Stepwise substitutions in a minibinder against a bacterial DUF2442 domain-containing protein

Target, a bacterial DUF2442 domain-containing protein: MKWIVEIINKEPYKITCKWNDNHINTVDLYSFILEKSKNVDNSYSQLINKDRFLQVKCDGSTLYWENGIKYQDIDGTLKPGPLDIAPELLYEMSIK

Starting design, a helical minibinder of 64 residues: SREILEAVAIRAAEYIQNGKYDDAFELLALYSGDEEEAKEVVEHAKKPSGLGKIIKILEWFLFQ

The predicted pose of the binder on its target:
């Protein structure tokens, strides 16, 4: 399984990542964000904004954006949560 | 089914949080069919804090 240890560099819409095997490569997220933005309700559409995109963080597993989603907790309340991307998907995008 | 794999992820995450790593491994290996990757996933999941993150890591593994 592939996961991201840290962000090396970031610019709109490219993130240079260090992976768990110590390889460093760049993930270009523009096409992914553009495709997701076709659905106005898709949470990834917020990332088309360059300033929002640059707020990306790494948690030692993958890339995420703080407070990027709302989810309903088991008690019925809406809570903010991280918007993230599965690390295997980011890896596939990185080797294209 | 997806509901089954979601339940497996939750159960394995609880094992990991309680330090029952062999139980988590056996469950994940059974449902993924990949003993080597199940070992790597358990080792990776030991480090995150919080049950929610562990569940997400295990879901990423099971739904790949």
């Amino acid at each position: 399984m592939k996961w991201i240890v840290e962000i090396i560099n970031k610019e709109p819409y490219k993130i240079t990542c260090k992976w768990n095997d110590n390889h460093i490569n760049t993930v270009d997220l523009y096409s992914f964000i553009l495709e997701k933005s076709k659905n106005v309700d898709n949470s990834y559409s917020q990332l088309i904004n360059k300033d929002r995109f640059l707020q990306v963080k790494c948690d030692g597993s993958t890339l995420y954006w703080e407070n990027g989603i709302k989810y309903q907790d088991i008690d019925g309340t809406l809570k903010p949560g991280p918007l993230d991307i599965a690390p295997e998907l980011l890896y596939e995008m990185s080797i294209k | 089914s997806r509901e089954i794999l979601e339940a497996v992820a939750i159960r394995a995450a609880e094992y990991i949080q309680n330090g029952k790593y062999d139980d988590a491994f056996e469950l994940l290996a059974l449902y993924s069919g990949d003993e080597e990757e199940a070992k790597e996933v358990v080792e990776h999941a030991k480090k995150p804090s919080g049950l929610g993150k562990i569940i997400k890591i295990l879901e990423w593994f099971l739904f790949q």

The site is formed mostly by loops of the target, and the starting binder meets it with helices 3 and 4. Binder residues Glu37, Val41 and Phe61 gather around target Met1, whose backbone is hydrogen-bonded by binder Glu37 and Glu40. Binder His44 lies against target Trp3 and Ser61, and binder Trp60 covers target Thr62, Ala86 and Pro87. Binder Lys53 and Lys56 form salt bridges with target Asp59 and Asp84, respectively.

All structures and binding effects described here are computed, with no experimental measurement behind them. Each step is compared with the working design, the best sequence up to that point.

Engineered into the starting design, phenylalanine in place of His44 is predicted to loosen binding. The histidine, on helix 3, both touches and hydrogen-bonds to target Trp3 and Ser61, whereas the variant cannot be placed reliably on the target. Phenylalanine keeps a flat ring but has no ring nitrogens, which suggests that the polar bonds matter here. His44 stays.

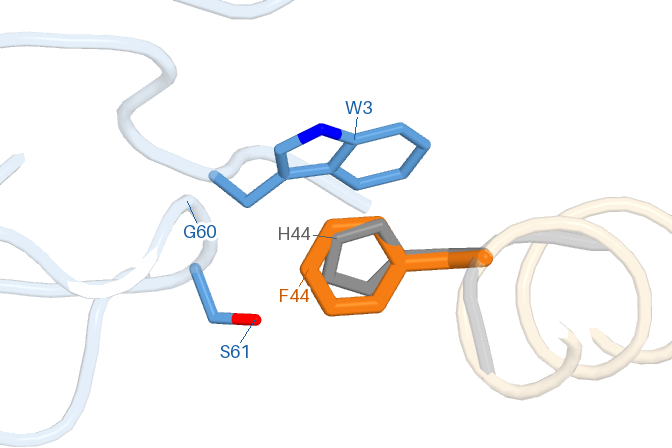
Phenylalanine (orange) in place of His44 (gray), overlaid on the earlier pose, with target Trp3, Gly60 and Ser61 in blue. Here and below, any dashes link polar atoms that lie close in one sampled model; only those that persist from model to model count as bonds in the text.

For leucine in place of Ile57, predicted affinity shows a decline from the working design. This helix 4 isoleucine only grazes target Met1 and Ser61, yet the leucine variant has no dependable bound structure. Such light contacts do not explain the loss, and the swap is dropped.

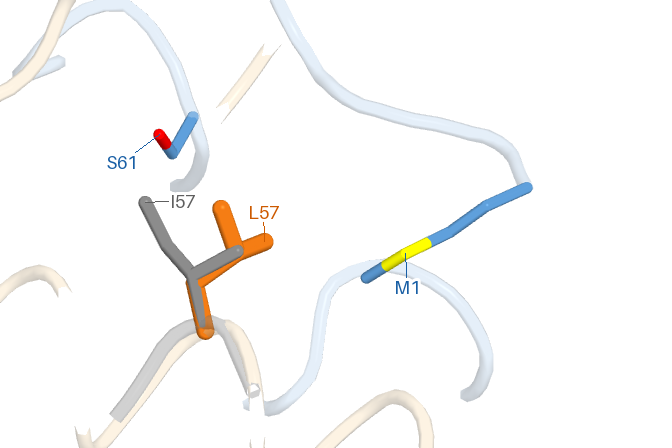
Leucine in place of Ile57, overlaid on the earlier pose near target Met1 and Ser61.

For this binder, histidine in place of Lys53 helps modelled binding. The lysine, on helix 4, forms a salt bridge with target Asp59 and a hydrogen bond to its backbone. The histidine rests against Asp59 and hydrogen-bonds to both it and target Ser61. Elsewhere, binder Glu40 gains a hydrogen bond to target Trp3, binder Ile57 settles against that same tryptophan, and binder Trp60 reaches target Asp84. A compact polar ring may let the helices seat more closely than a long lysine does. His53 enters the working design.

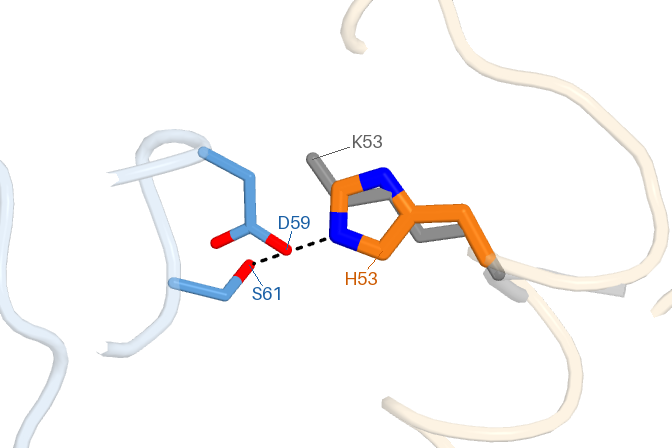
Histidine in place of Lys53, with target Asp59 and Ser61.

With aspartate in place of Ile57, the predicted affinity of the binder for the target falls sharply. The isoleucine now leans on target Trp3, and with aspartate the binding geometry becomes uncertain. The likely cost is that of trading a hydrocarbon contact for a carboxylate, which is hard to strip of water beside an indole ring. Ile57 is retained.

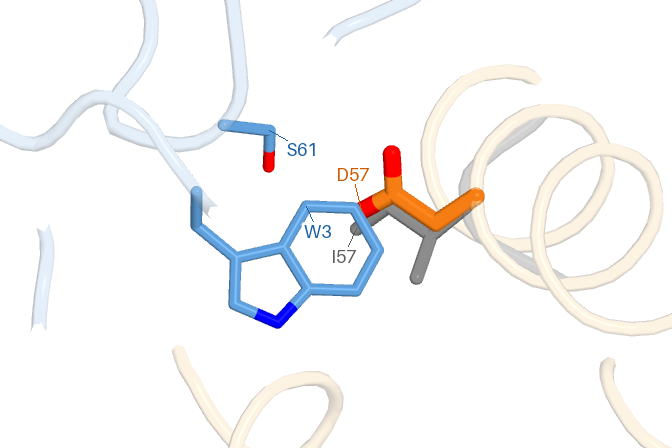
Aspartate in place of Ile57, superposed on the earlier pose beside target Trp3 and Ser61.

If arginine is put in place of His44, binding is expected to be much poorer. In the working design, the histidine sits against target Trp3 and hydrogen-bonds to target Ser61; no trustworthy complex emerges with arginine. Arginine can donate hydrogen bonds, but its length and charge probably do not suit this spot. The swap is discarded.

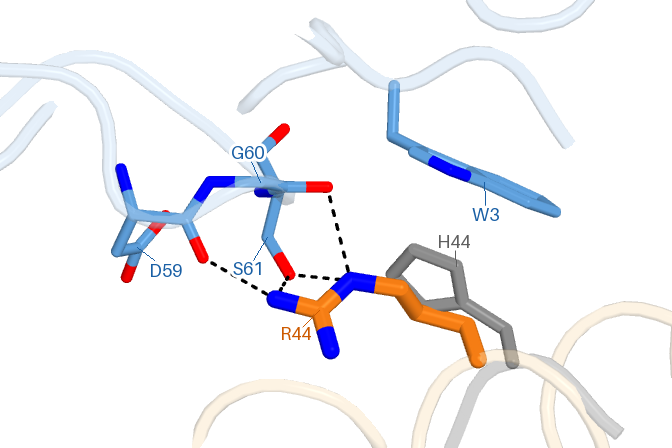
Arginine in place of His44, with target Trp3, Asp59, Gly60 and Ser61.

The paired change of tyrosine in place of His44 and valine in place of Trp60 badly hurts predicted binding. It removes both the histidine at target Trp3 and Ser61 and the broad helix 4 indole that spans target Thr62, Asp84, Ala86 and Pro87, and it leaves the binder without a well-defined position. Valine is presumably too small to cover that surface, but the loss cannot be assigned to either swap alone. Neither is kept.

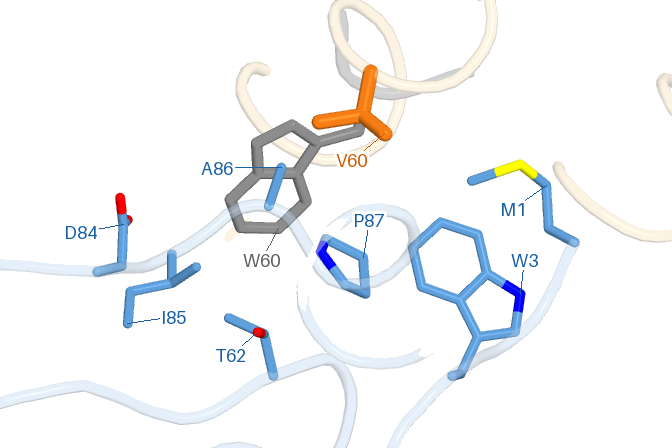
Valine in place of Trp60, overlaid on the earlier pose among target residues including Thr62, Asp84, Ala86 and Pro87.

Introduced into the working design, lysine in place of Glu40 is predicted to loosen binding greatly. The helix 3 glutamate hydrogen-bonds to target Trp3, while the variant's placement is too doubtful to assign contacts. A charged lysine side chain cannot accept a hydrogen bond, and it may also be unwelcome near the amino terminus of the target chain. Glu40 remains.

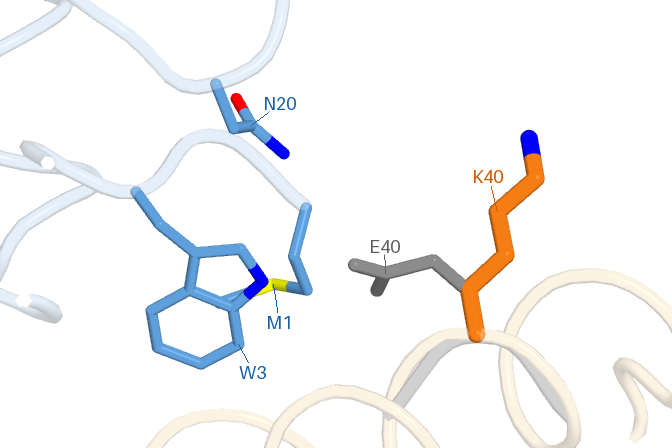
Lysine in place of Glu40, superposed on the earlier pose with target Met1, Trp3 and Asn20.

For methionine in place of His44, computed affinity shows a steep decline from the working design. The histidine's contacts with target Trp3 and Ser61 give way to an unresolved binding mode. Methionine could in principle lie against an indole, but it is flexible and a poor hydrogen-bond partner, so hydrophobic contact alone appears insufficient. The histidine is kept.

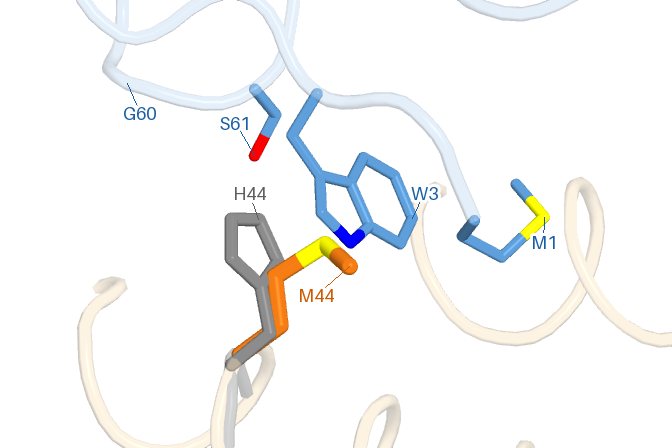
Methionine in place of His44, overlaid on the earlier pose with target Met1, Trp3, Gly60 and Ser61.

In this binder, lysine in place of Pro48 is predicted to help binding. The proline, in the loop between helices 3 and 4, has no lasting contact with the target. The lysine hydrogen-bonds to the backbone of target Asp59. Its reach and positive charge plausibly suit this acidic spot, although removing proline may also relax the binder's loop. Lys48 is carried forward with His53.

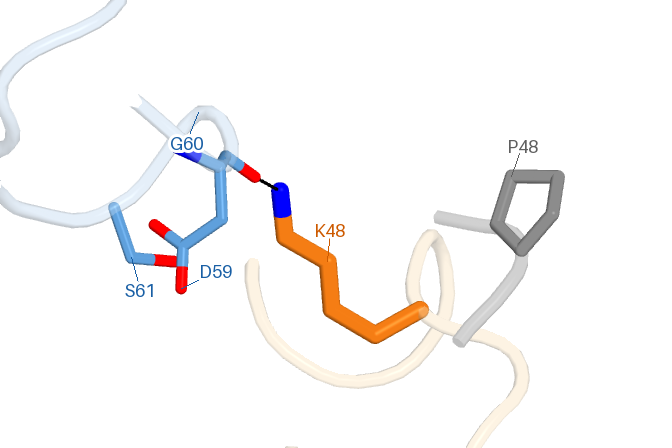
Lysine in place of Pro48, with target Asp59, Gly60 and Ser61.

With valine in place of Ala9, the modelled affinity rises. Neither residue at this helix 1 position makes steady contact with the target. Elsewhere, binder His53 regains the hydrogen bond to target Ser61 seen when it was introduced, and binder Lys48 loses its bond to the target Asp59 backbone. These shifts do not clearly explain the gain, which may come from better packing within the binder. Val9 joins the working design.

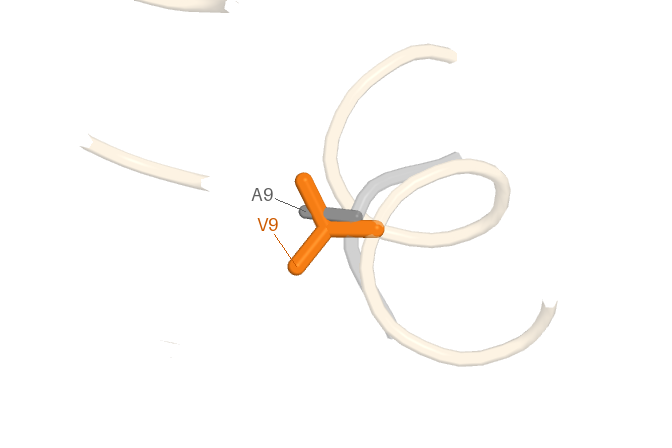
Valine in place of Ala9, with no target residue near enough to be drawn.

If aspartate is put in place of Ile57 in this updated design, binding is again expected to be much poorer. The isoleucine still touches target Trp3, and the variant again lacks a reliable bound arrangement. The intervening swaps seem to have made the position no more tolerant of a short, charged side chain, and Ile57 stays.

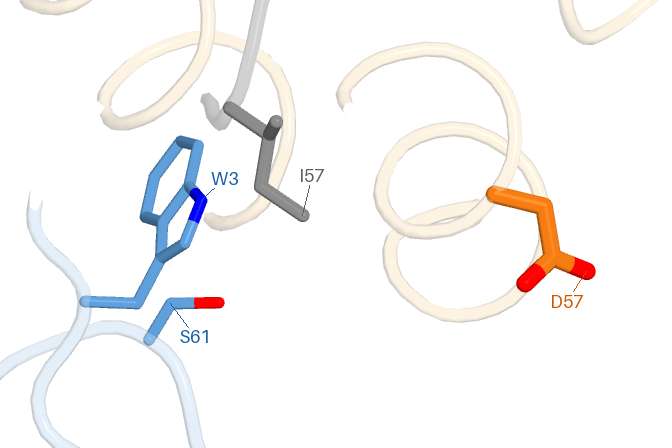
Aspartate in place of Ile57, overlaid on the preceding design's pose with target Trp3 and Ser61.

The change to methionine in place of Ile57 severely hurts predicted binding. Methionine keeps the contact with target Trp3, and binder Lys48 gains a hydrogen bond to target Ser61. However, binder His53 no longer rests against target Asp59 or hydrogen-bonds to Asp59 and Ser61. Together with the leucine result, this suggests that hydrophobicity is not enough, and that the β-branched shape of isoleucine helps position its neighbors on helix 4. The swap is not adopted.

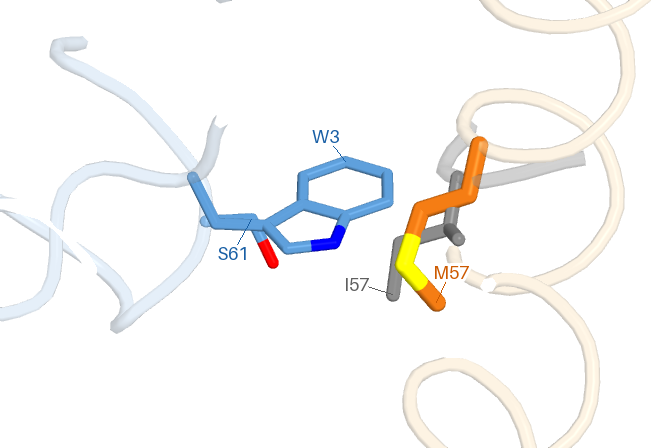
Methionine in place of Ile57, with target Trp3 and Ser61.

Engineered into the working design, leucine in place of Glu6 is predicted to preserve binding at about the same level. Neither side chain engages the target from this helix 1 position, which is consistent with the small effect of removing the charge. The working design keeps Glu6.

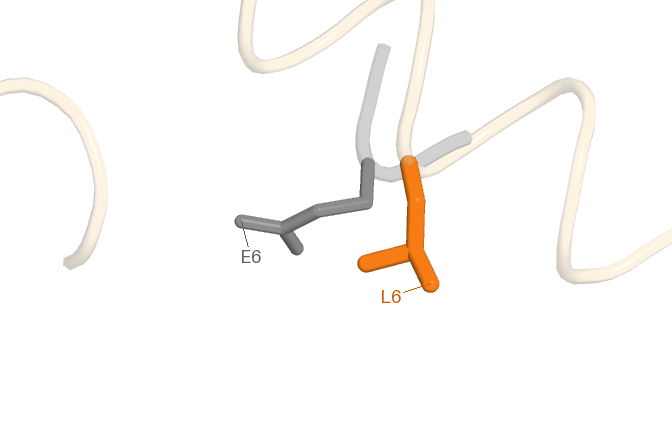
Leucine in place of Glu6, with no target residue close enough to appear.

For arginine in place of His44 together with tyrosine in place of Trp60, predicted affinity shows a large decline. The original residues contact target Trp3 and Ser61 and the patch around target Pro87, respectively, while the variant cannot be positioned with any certainty. Arginine alone was already very unfavorable in an earlier design, so this step says little about tyrosine at position 60. Both swaps are dropped.

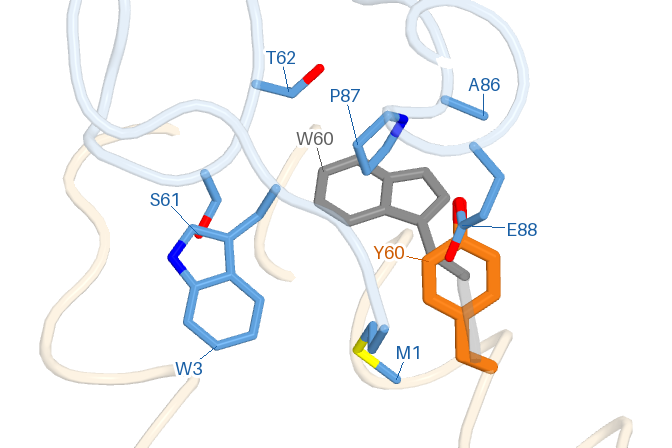
Tyrosine in place of Trp60, with target residues including Met1, Trp3, Thr62, Ala86 and Pro87.

For this binder, tryptophan in place of Glu37 strongly hinders modelled binding. The helix 3 glutamate lies along target Met1 and hydrogen-bonds to its backbone, but the tryptophan variant finds no convincing fit. A bulky indole may crowd the end of the target chain, and it supplies neither the charge nor the acceptor oxygens of a carboxylate. Glu37 is retained.

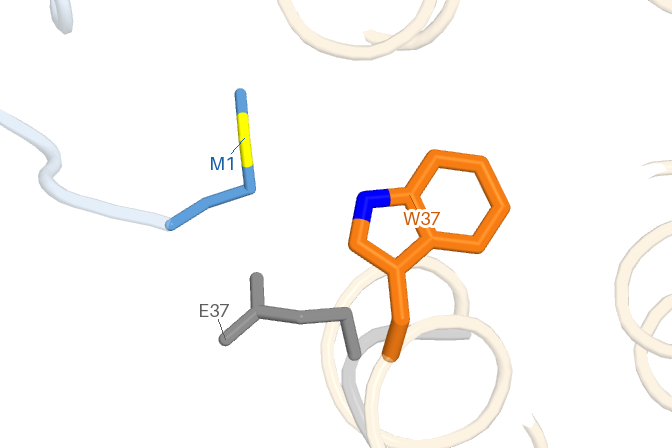
Tryptophan in place of Glu37, superposed on the earlier pose beside target Met1.

With lysine in place of Glu37 and glutamine in place of His44, the computed affinity falls steeply. The swaps alter the helix 3 residues that hold target Met1, Trp3 and Ser61, and the resulting complex is too uncertain to interpret. Charge reversal near Met1, loss of the histidine ring, or both could be responsible. Neither swap goes forward.

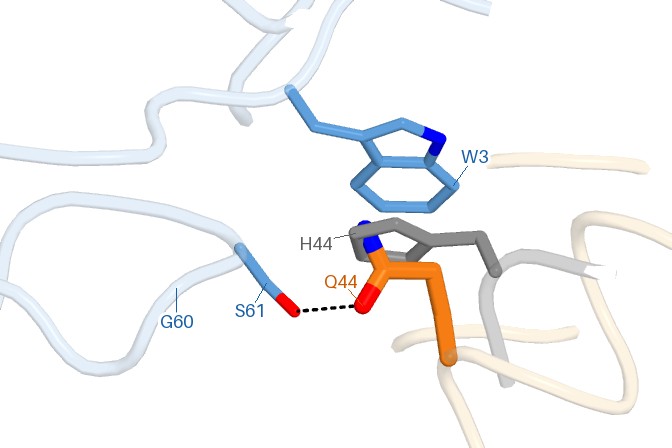
Glutamine in place of His44, with target Trp3, Gly60 and Ser61.

If glutamate is put in place of Lys20 and asparagine in place of Leu51, binding is expected to be better. Position 20, in a binder loop, has no persistent target contact before or after. On helix 4, Leu51 likewise has none, but Asn51 hydrogen-bonds to target Asp73, a natural partner for an amide. Binder Ala13, Glu14 and Gln17 on helix 1 also come to rest against target Ile74. In exchange, binder Glu37 loses its bond to the target Met1 backbone, and binder His53 leaves target Asp59. The wider footprint may outweigh these losses, although neither swap is tested alone. Both are kept.

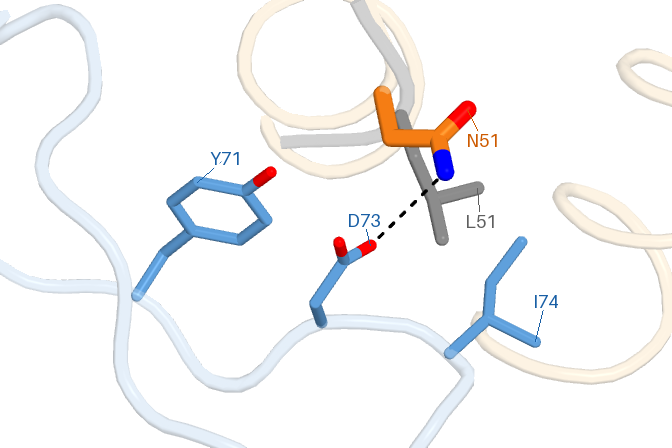
Asparagine in place of Leu51, with the previous binder overlaid on the new pose beside target Tyr71, Asp73 and Ile74.

The best design overall carries Val9, Glu20, Lys48, Asn51 and His53. It is predicted to bind far better than the starting design, and its interface is modelled with confidence.

Final design: SREILEAVVIRAAEYIQNGEYDDAFELLALYSGDEEEAKEVVEHAKKKSGNGHIIKILEWFLFQ

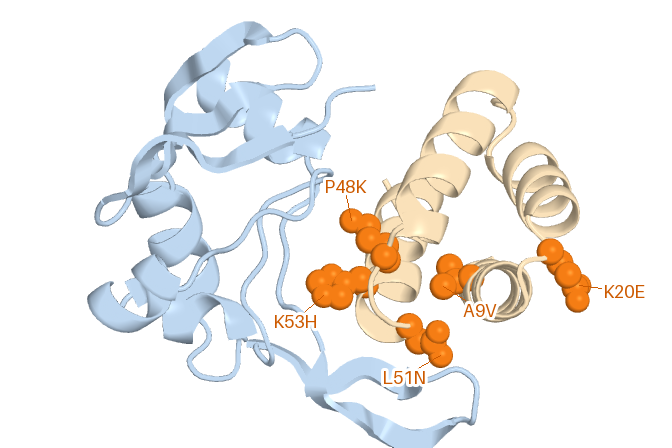
The whole final complex, with the target in pale blue, the binder in pale orange and the side chains that differ from the start as orange spheres.

The predictions favor a binder that encloses target Met1 and Trp3 with closely fitted side chains. Binder Glu37, Val41 and Phe61 contact Met1, Glu40 hydrogen-bonds to both target residues, and Ile57 supplies a β-branched hydrocarbon against Trp3. The large ring of binder Trp60 links these two residues to target Ala86 and Pro87, although it is never replaced on its own. Position 44 favors histidine, a compact ring that can both pack against and hydrogen-bond to target Trp3 and Ser61.

Around this center, the predictions favor positive or polar partners for the target's aspartates: binder Lys48 for Asp59, Lys56 for Asp84 and Asn51 for Asp73. Histidine is preferred to lysine at binder position 53, where it finally lies against target Tyr64 and Pro82. Binder Gly52 and Ile55 extend the interface to target Tyr71, and helix 1 extends it to target Ile74, while valine at position 9 appears to help indirectly. The changes to avoid, on this computed evidence, are a positive charge at position 40, a bulky aromatic at position 37, and replacement of His44 or Ile57, even by residues as similar as phenylalanine and leucine.